The target is protein YobA from Burkholderiaceae, or possibly one domain of it. Its site is a largely polar surface of strands and adjoining loops, and the binder is a 121-residue nanobody. All structures and binding outcomes here are computed, and none has been tested by experiment.

Target sequence: MLCAAALFVAQSAGAHVFPSQREPAAGSTVSAPAQVTITFDGPLEPAFSTLTVTDAAGKPVSAGNASIDAQQPDVISAPLRALAAGHYTVHWVAVASDGHRTHGDYSFDVK

Starting nanobody: DVQLQESGGGSVQAGGSLTLSCTASGLVSRLLKMGWYRQAPGKERELIATISSRGRIWYKDSVQGRFIITRDNTGDNTKSTVTLQMNRLKPEDTAVYYCNTFDIVTNKNTWGQGTRVTVSS

The two are predicted to dock like this:
């Protein structure tokens, strides 16, 4: 009974989506990337999910809008301008296909 | 490069079960996200189940509670086998099923050749 209830609850908790992988990884130091990519643990709603990147002064450095390939609905990416060495913050909003919203921030450095 | 080797599939009556298997191998030194897609005749390919590199699982509502994705990693994470156990099959589950990996570092998809599943009423 308790084990079955726990399994059922775990499956229901999958309604919200969270990042499973990030490239560049959070807290990493990398050569200037051409894009930021996040995979989520479930599909995203393209119309309401966003991904932006700002530099240390808070200026946007995205080279275009974030996009989600319809054949890969759990992956969002955003192209970047040529980045100078420095500290960058990724801002994401994820709306799951059932409408649940999550959001967060993380950073990486460019050497 | 990652290589996928799929097996399983076939024909079954409604209410029956089938198990699909997919082994990812190659130069991968890290676990990748893996998933199952299906494409029914005349429809777009749809994602039905995923398992992340860390084992988090998602199911499309239409298969939730009937399909079970599991992952078995061997060695130093150079191979990963994902299975899709499909229970209580319905005619609507008739489709070609595709295994997929996505490597976020290389931004590269790898697709299996597809495995036909036919569910007769």

Residues are numbered sequentially along each chain, not by an antibody scheme. In the starting model, the binder's CDR3 lies across target strand residues Gln21 to Glu23, Thr37 and Val75. CDR2 meets the target loop from Asp41 to Pro43, while CDR1, CDR3 and the framework share the loop from Gln71 to Asp74. Each mutant is made from, and compared with, the best design so far, called the reference. Mutations are always in the binder.

Thr50→Val alters a CDR2 residue that grazes target Asp74. The change is predicted to decrease affinity sharply, and the mutant has no reliable binding mode. Valine is similar in size but lacks the hydroxyl, so it may give up polarity beside the carboxylate without reaching far enough to add packing.

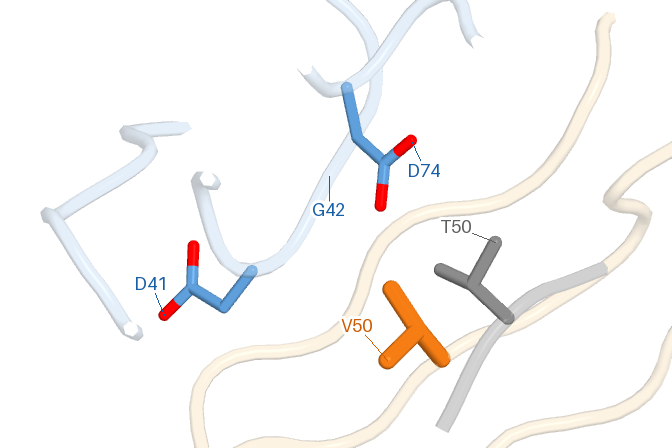
Thr50→Val near target Asp41, Gly42 and Asp74, with the old side chain gray, the new one orange and target residues blue. Only one of the repeated predictions is pictured each time, with dashes for its possible hydrogen bonds; only those that persist from model to model count as bonds in the text.

Arg56→Tyr replaces the CDR2 residue that forms a salt bridge with target Asp41. The predicted binding outlook is strongly negative. The mutant cannot be placed with confidence, probably because a neutral ring cannot replace the charge pairing.

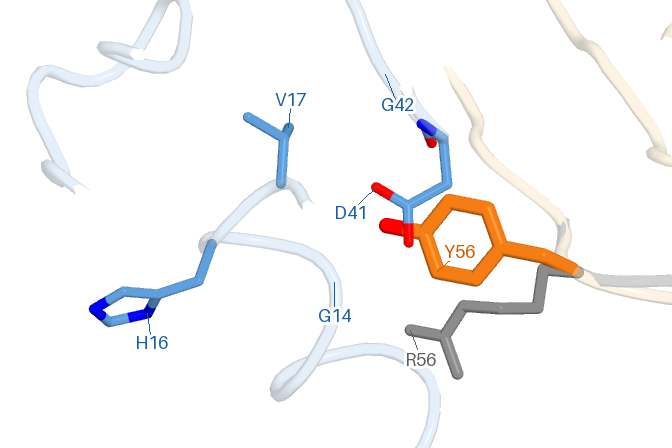
Arg56→Tyr, overlaid on the reference pose, near target His16, Asp41 and Gly42.

Asn107→Leu changes a CDR3 residue in marginal contact with target Gln35. The mutant's predicted affinity falls steeply, and its position on the target becomes uncertain. So faint a contact hardly explains this, but leucine may suit the local shape of the loop less well than asparagine.

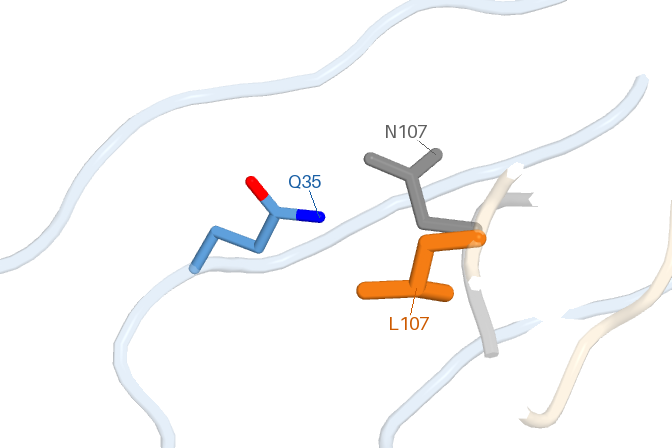
Asn107→Leu, overlaid on the reference pose, beside target Gln35.

Thr50→Tyr, Phe102→Trp and Ile104→His are combined. Thr50 grazes target Asp74, while in CDR3 Phe102 rests against target Gln72 and Val75, and Ile104 covers Gln21, Arg22, Glu23 and Thr37. Modelled affinity shows a large decline from the reference, with no dependable pose. Three larger side chains may crowd the interface, but their effects cannot be separated.

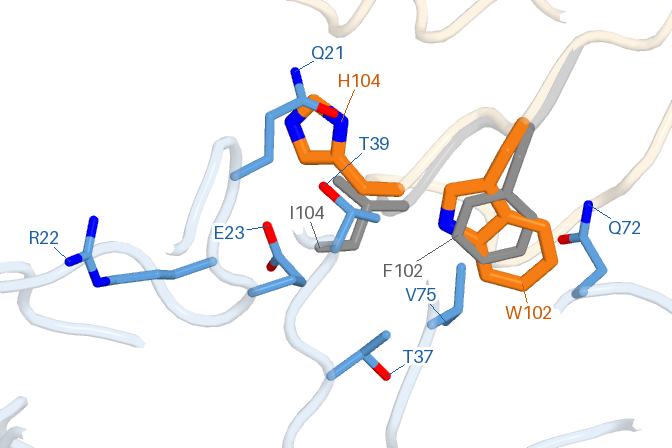
Ile104→His and Phe102→Trp, overlaid on the reference pose, near target Gln21 to Glu23, Thr37, Gln72 and Val75.

Leu31→Ala, Thr50→Ile and Asn100→Ser span the three CDRs. Leu31 brushes target Gln21, Thr50 brushes Asp74, and Asn100 hydrogen-bonds to Gln72. The predicted outcome is a gain in binding, and this mutant becomes the reference. Ile50 now packs against Asp74, while Ala31 and Ser100 make no persistent contact. Binder Tyr37, Ser52 and Ser53 gain packing with target Gln71, Asp41 and Gln21, respectively. In exchange, Ser53 loses its hydrogen bond to Gln21, and Lys33 and Phe102 lose packing with Asp74 and Gln72, respectively. The longer reach of isoleucine may help the binder reseat, although the gain belongs to the three mutations together.

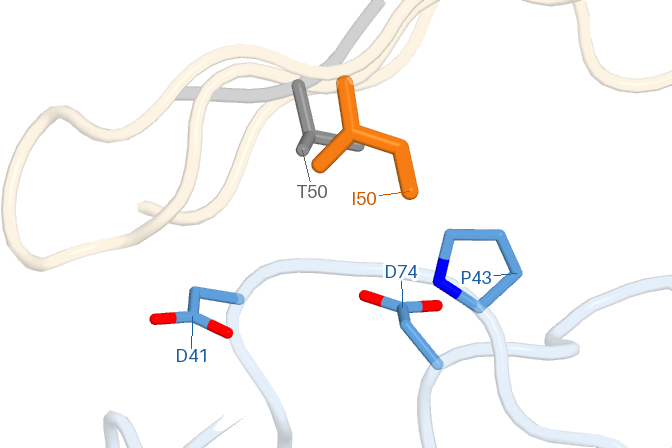
Thr50→Ile near target Asp41, Pro43 and Asp74.

Phe102→Gln replaces a ring that now lies on target Thr37, Thr39 and Val75. The change is predicted to decrease affinity greatly, and no trustworthy complex emerges. The methyl groups of these target residues offer a small nonpolar patch, which a flexible amide probably covers poorly.

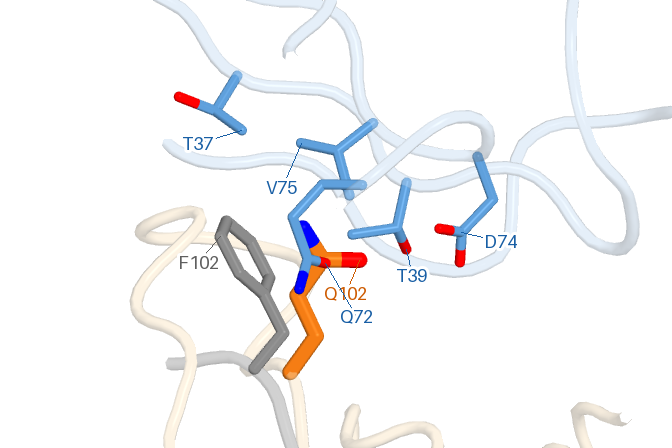
Phe102→Gln, overlaid on the reference pose, near target Thr37, Thr39 and Val75.

Phe102→Asp changes the same residue over target Thr37, Thr39 and Val75. The computed binding outlook is strongly negative, and the pose is again unresolved. Aspartate is short and costly to strip of water, and it may also be repelled by target Asp74.

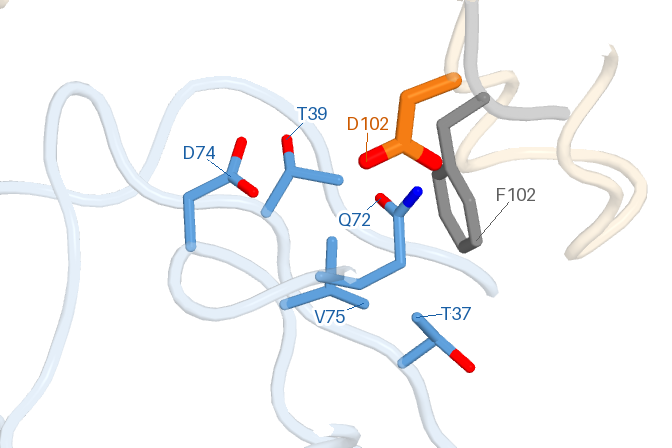
Phe102→Asp, overlaid on the reference pose, near target Thr37, Thr39, Asp74 and Val75.

Ile104→Val shortens the CDR3 side chain that touches target Gln21, Arg22, Glu23, Thr37 and Thr39. The mutant's predicted affinity decreases. Valine loses Arg22 while keeping the other partners, which suggests that the extra carbon of isoleucine helps span the two strands.

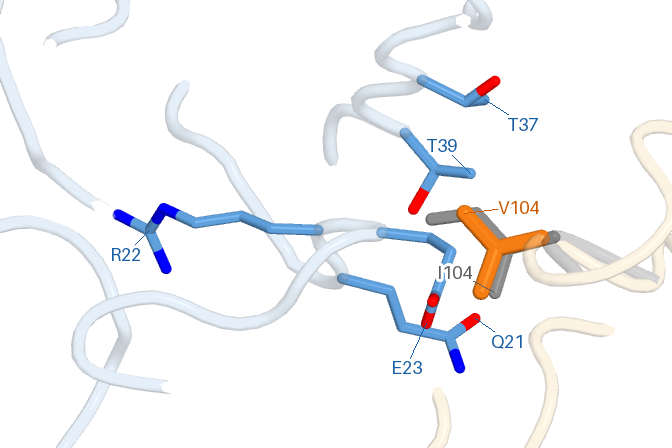
Ile104→Val against target Gln21, Arg22, Glu23, Thr37 and Thr39.

Lys33→Thr, Ile50→Val and Phe102→Trp are made together. Lys33 in CDR1 hydrogen-bonds to target Gln72 and forms a salt bridge with Asp74, Ile50 also contacts Asp74, and Phe102 covers the patch around Val75. Predicted affinity drops far below the reference, with no well-defined pose. Losing both charge and reach near Asp74 is a plausible cause, although the larger ring may contribute.

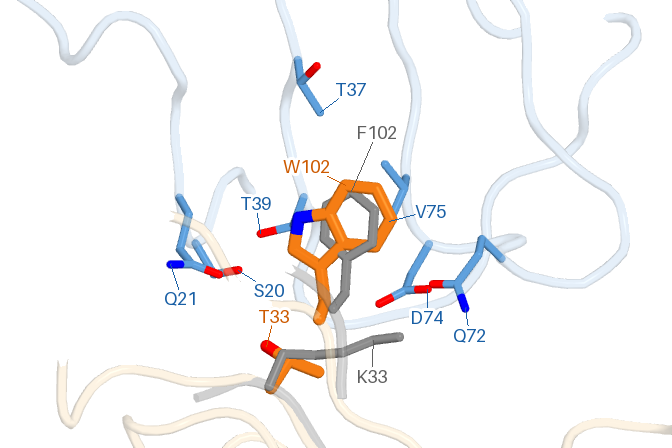
Phe102→Trp and Lys33→Thr, overlaid on the reference pose, near target Thr37, Thr39, Gln72, Asp74 and Val75.

The next mutant carries Ala31→Leu, Ile50→Lys and Trp58→Asn. Ala31 has no lasting target contact, Ile50 lies against target Asp74, and Trp58 in CDR2 rests on Pro43. The expected outcome is a large loss of binding, and the model finds no convincing placement. Lysine could in principle pair with Asp74, but binder Lys33 already does, and asparagine gives up the ring against the proline. Either change, or the restored leucine, could be responsible.

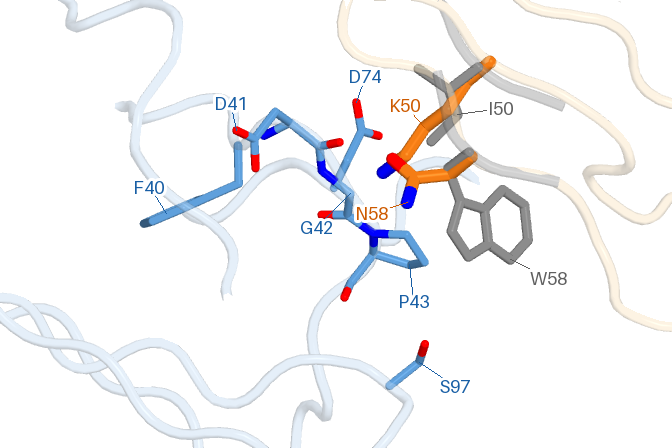
Ile50→Lys and Trp58→Asn, overlaid on the reference pose, near target Asp41, Gly42, Pro43 and Asp74.

Asn107→Gly removes a CDR3 side chain that, in the current reference, both touches and hydrogen-bonds to target Gln35. The change is predicted to increase affinity, and the mutant becomes the reference. Gly107 makes no lasting target contact, so contacts do not explain the gain. Glycine readily adopts turn conformations that asparagine tolerates and leucine disfavors, so an effect on loop shape would fit both mutations at this position.

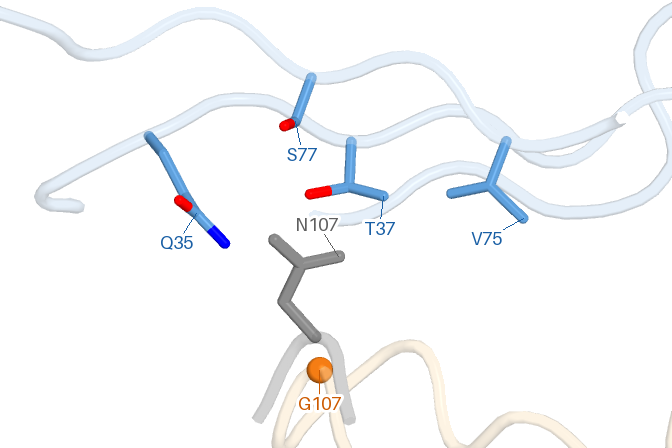
Asn107→Gly near target Gln35, Thr37, Val75 and Ser77.

Ser53→Lys, Trp58→Tyr and Phe102→Arg are combined. Ser53 in CDR2 hydrogen-bonds to the backbone of target Ser20 and touches Gln21, Trp58 covers Gly42 and Pro43, and Phe102 covers Thr37, Thr39 and Val75. The predicted binding outlook is strongly negative, and the docking is unreliable. Long cationic side chains probably suit neither the close backbone contact nor the nonpolar patch, though no mutation is isolated here.

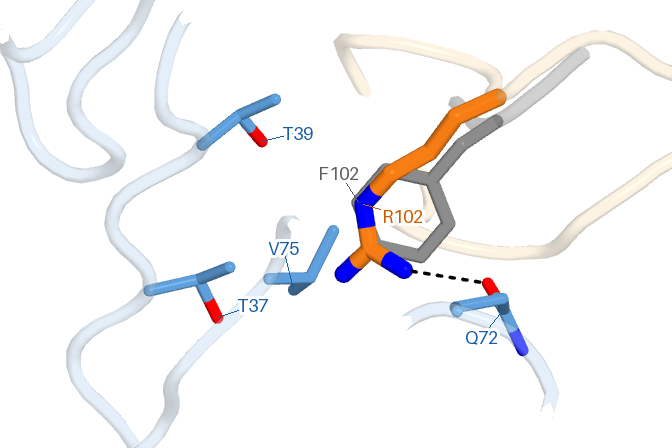
Phe102→Arg near target Thr37, Thr39, Gln72 and Val75.

Phe102→Trp, on its own, enlarges the ring over target Thr37, Thr39 and Val75. The mutant's predicted affinity decreases greatly. Tryptophan keeps Thr37 and Val75 and reaches Gln72, but both it and binder Ile104 lose contact with Thr39. The larger ring appears to sit differently and disturb its neighbor, so aromatic character alone seems insufficient.

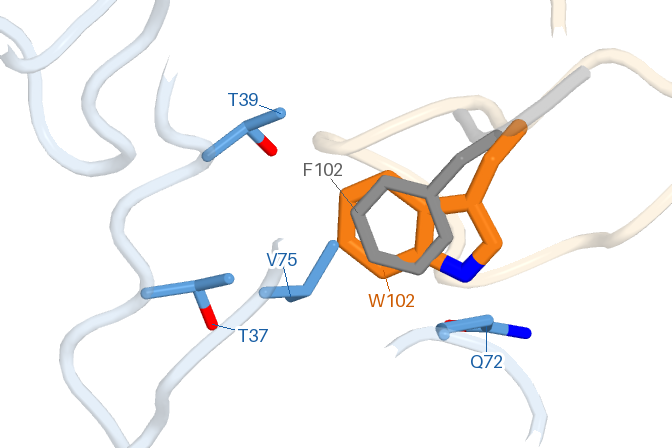
Phe102→Trp against target Thr37, Thr39, Gln72 and Val75.

Lys33→Gly removes the side chain that links to target Gln72 and Asp74. Computed affinity shows a steep decline from the reference, and the binder has no settled position. Losing a hydrogen bond and a salt bridge at once is the likely reason, perhaps compounded by a more flexible backbone.

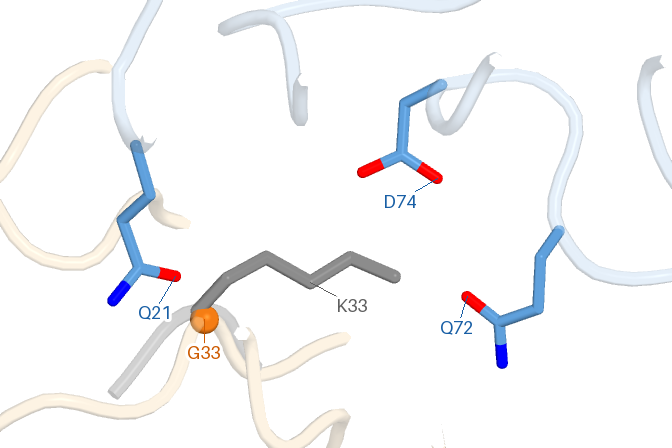
Lys33→Gly, overlaid on the reference pose, near target Gln21, Gln72 and Asp74.

Arg54→Leu, Arg56→Asn and Asn109→Tyr are made together. Arg54 in CDR2 touches target Ser20 and lies near the like-charged Arg22, Arg56 pairs with Asp41, and Asn109 in CDR3 touches and hydrogen-bonds to Gln72. The predicted outcome is a severe loss of binding, with no credible pose. Any relief of repulsion at position 54 is presumably outweighed by the other changes. The result agrees with the earlier removal of Arg56 but does not single it out.

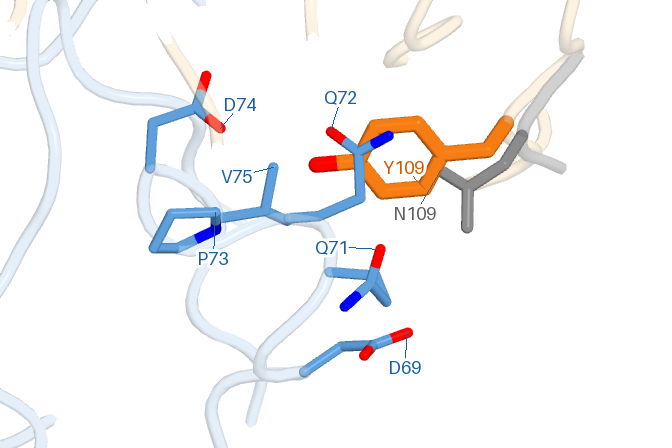
Asn109→Tyr, overlaid on the reference pose, near target Asp69, Gln71, Gln72 and Pro73.

Phe102→Leu puts an aliphatic side chain in place of the ring on target Thr37, Thr39 and Val75. The change is predicted to decrease affinity sharply, leaving the binding mode undetermined. Leucine is nonpolar but smaller and not flat, so the patch seems to select for shape as well as hydrophobicity.

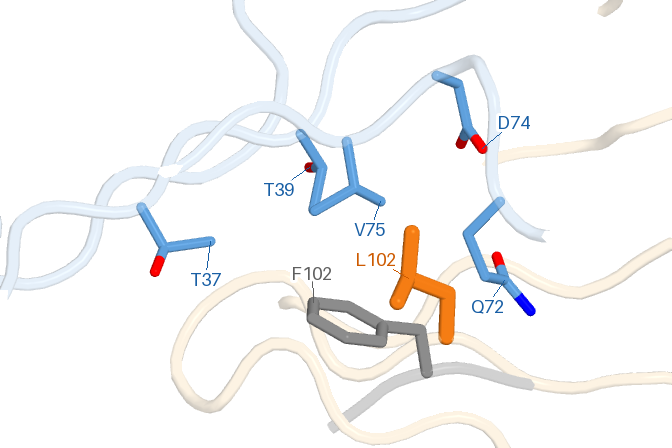
Phe102→Leu, overlaid on the reference pose, near target Thr37, Thr39 and Val75.

Ser100→Tyr changes a CDR3 residue that, in this reference, hydrogen-bonds to target Gln72. The modelled binding outlook is strongly negative, and no pose is well supported. Tyrosine retains a hydroxyl but carries it much farther out, and its ring probably crowds Gln72.

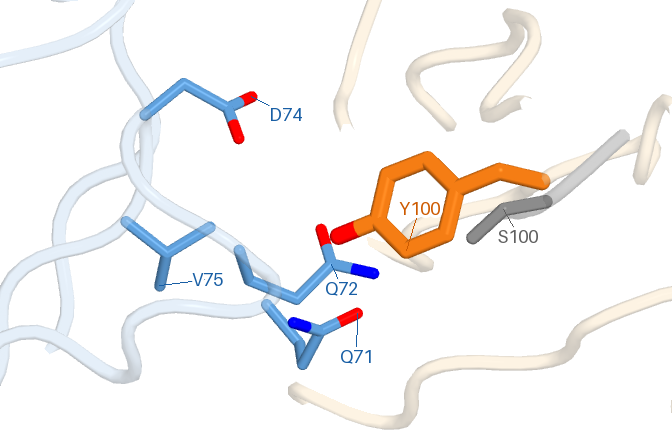
Ser100→Tyr, overlaid on the reference pose, near target Gln71, Gln72, Asp74 and Val75.

Lys33→Arg is combined with the reversions Ile50→Thr and Ser100→Asn. Lys33 engages target Gln72 and Asp74, Ile50 lies against Gly42 and Asp74, and Ser100 hydrogen-bonds to Gln72. The mutant's predicted affinity decreases. Arg33 keeps the salt bridge, but neither it nor Asn100 holds Gln72, and Thr50 only skims Asp74. Binder Ile104 gains contact with target Ile38. The retained charge may preserve the pose while the looser fit weakens it, though the individual contributions are unknown.

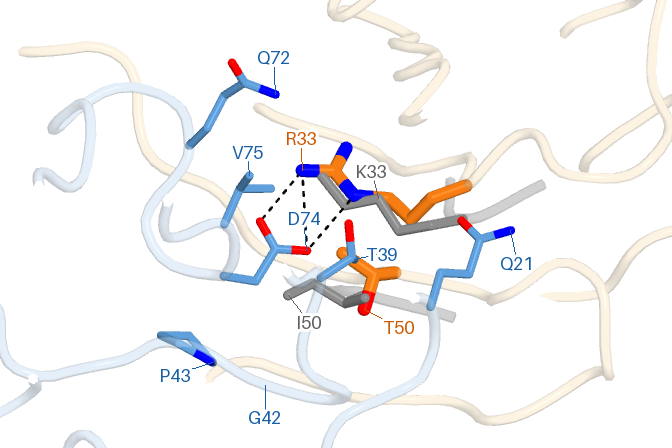
Lys33→Arg and Ile50→Thr near target Gly42, Gln72 and Asp74.

Val105→Ala trims a CDR3 residue in light contact with target Glu23. Predicted affinity shows a decline from the reference. Alanine touches Glu23 just as lightly, so the contacts offer no explanation. Valine may instead help support the loop beside Ile104.

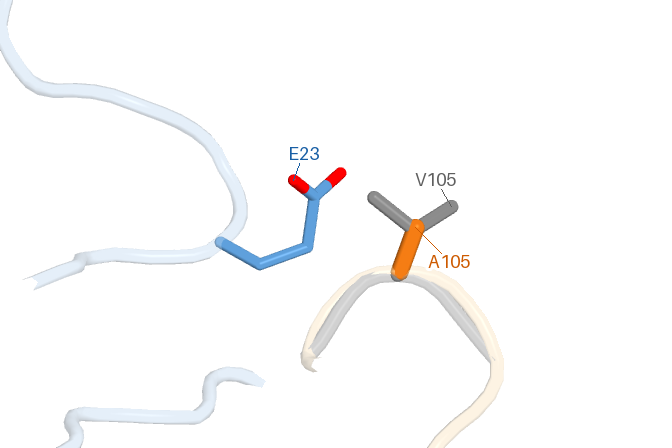
Val105→Ala beside target Glu23.

The best design overall carries Leu31→Ala, Thr50→Ile, Asn100→Ser and Asn107→Gly. It is predicted to bind far better than the starting nanobody, although confidence in its modelled interface is only moderate.

Final sequence: DVQLQESGGGSVQAGGSLTLSCTASGLVSRALKMGWYRQAPGKERELIAIISSRGRIWYKDSVQGRFIITRDNTGDNTKSTVTLQMNRLKPEDTAVYYCSTFDIVTGKNTWGQGTRVTVSS

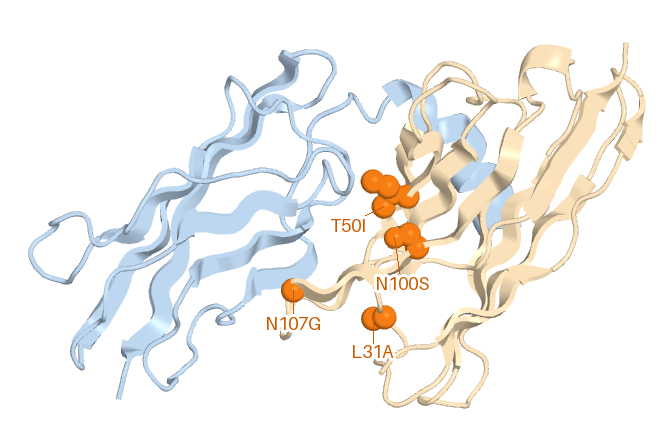
The final complex, with the target pale blue, the binder pale orange and the side chains that differ from the start shown as orange spheres.

The predictions favor a binder that fits a small nonpolar patch closely and anchors itself by charge on the neighboring loops. On the strands, target Thr37, Thr39 and Val75 are best served by phenylalanine at binder position 102, where the polar, charged, aliphatic and larger aromatic replacements tried all fare much worse. Beside it, isoleucine at 104 reaches across to target Gln21 through Glu23 better than valine does, and valine is preferred to alanine at 105.

On the loops, the predictions favor a positive partner for each aspartate, with binder Lys33 for target Asp74 and Arg56 for Asp41. Target Gln72 takes hydrogen bonds from binder Lys33, Ser100 and Asn109, and position 100 appears to need a small polar side chain. Binder Ile50 and Trp58 cover target Gly42, Pro43 and Asp74 between them, although support for each comes only from combined mutations. Glycine is favored at 107, despite giving up a hydrogen bond. The changes to avoid are removing either salt bridge, replacing Phe102, shortening Ile104 or Val105, placing valine at 50, and adding bulk at 100 or 107.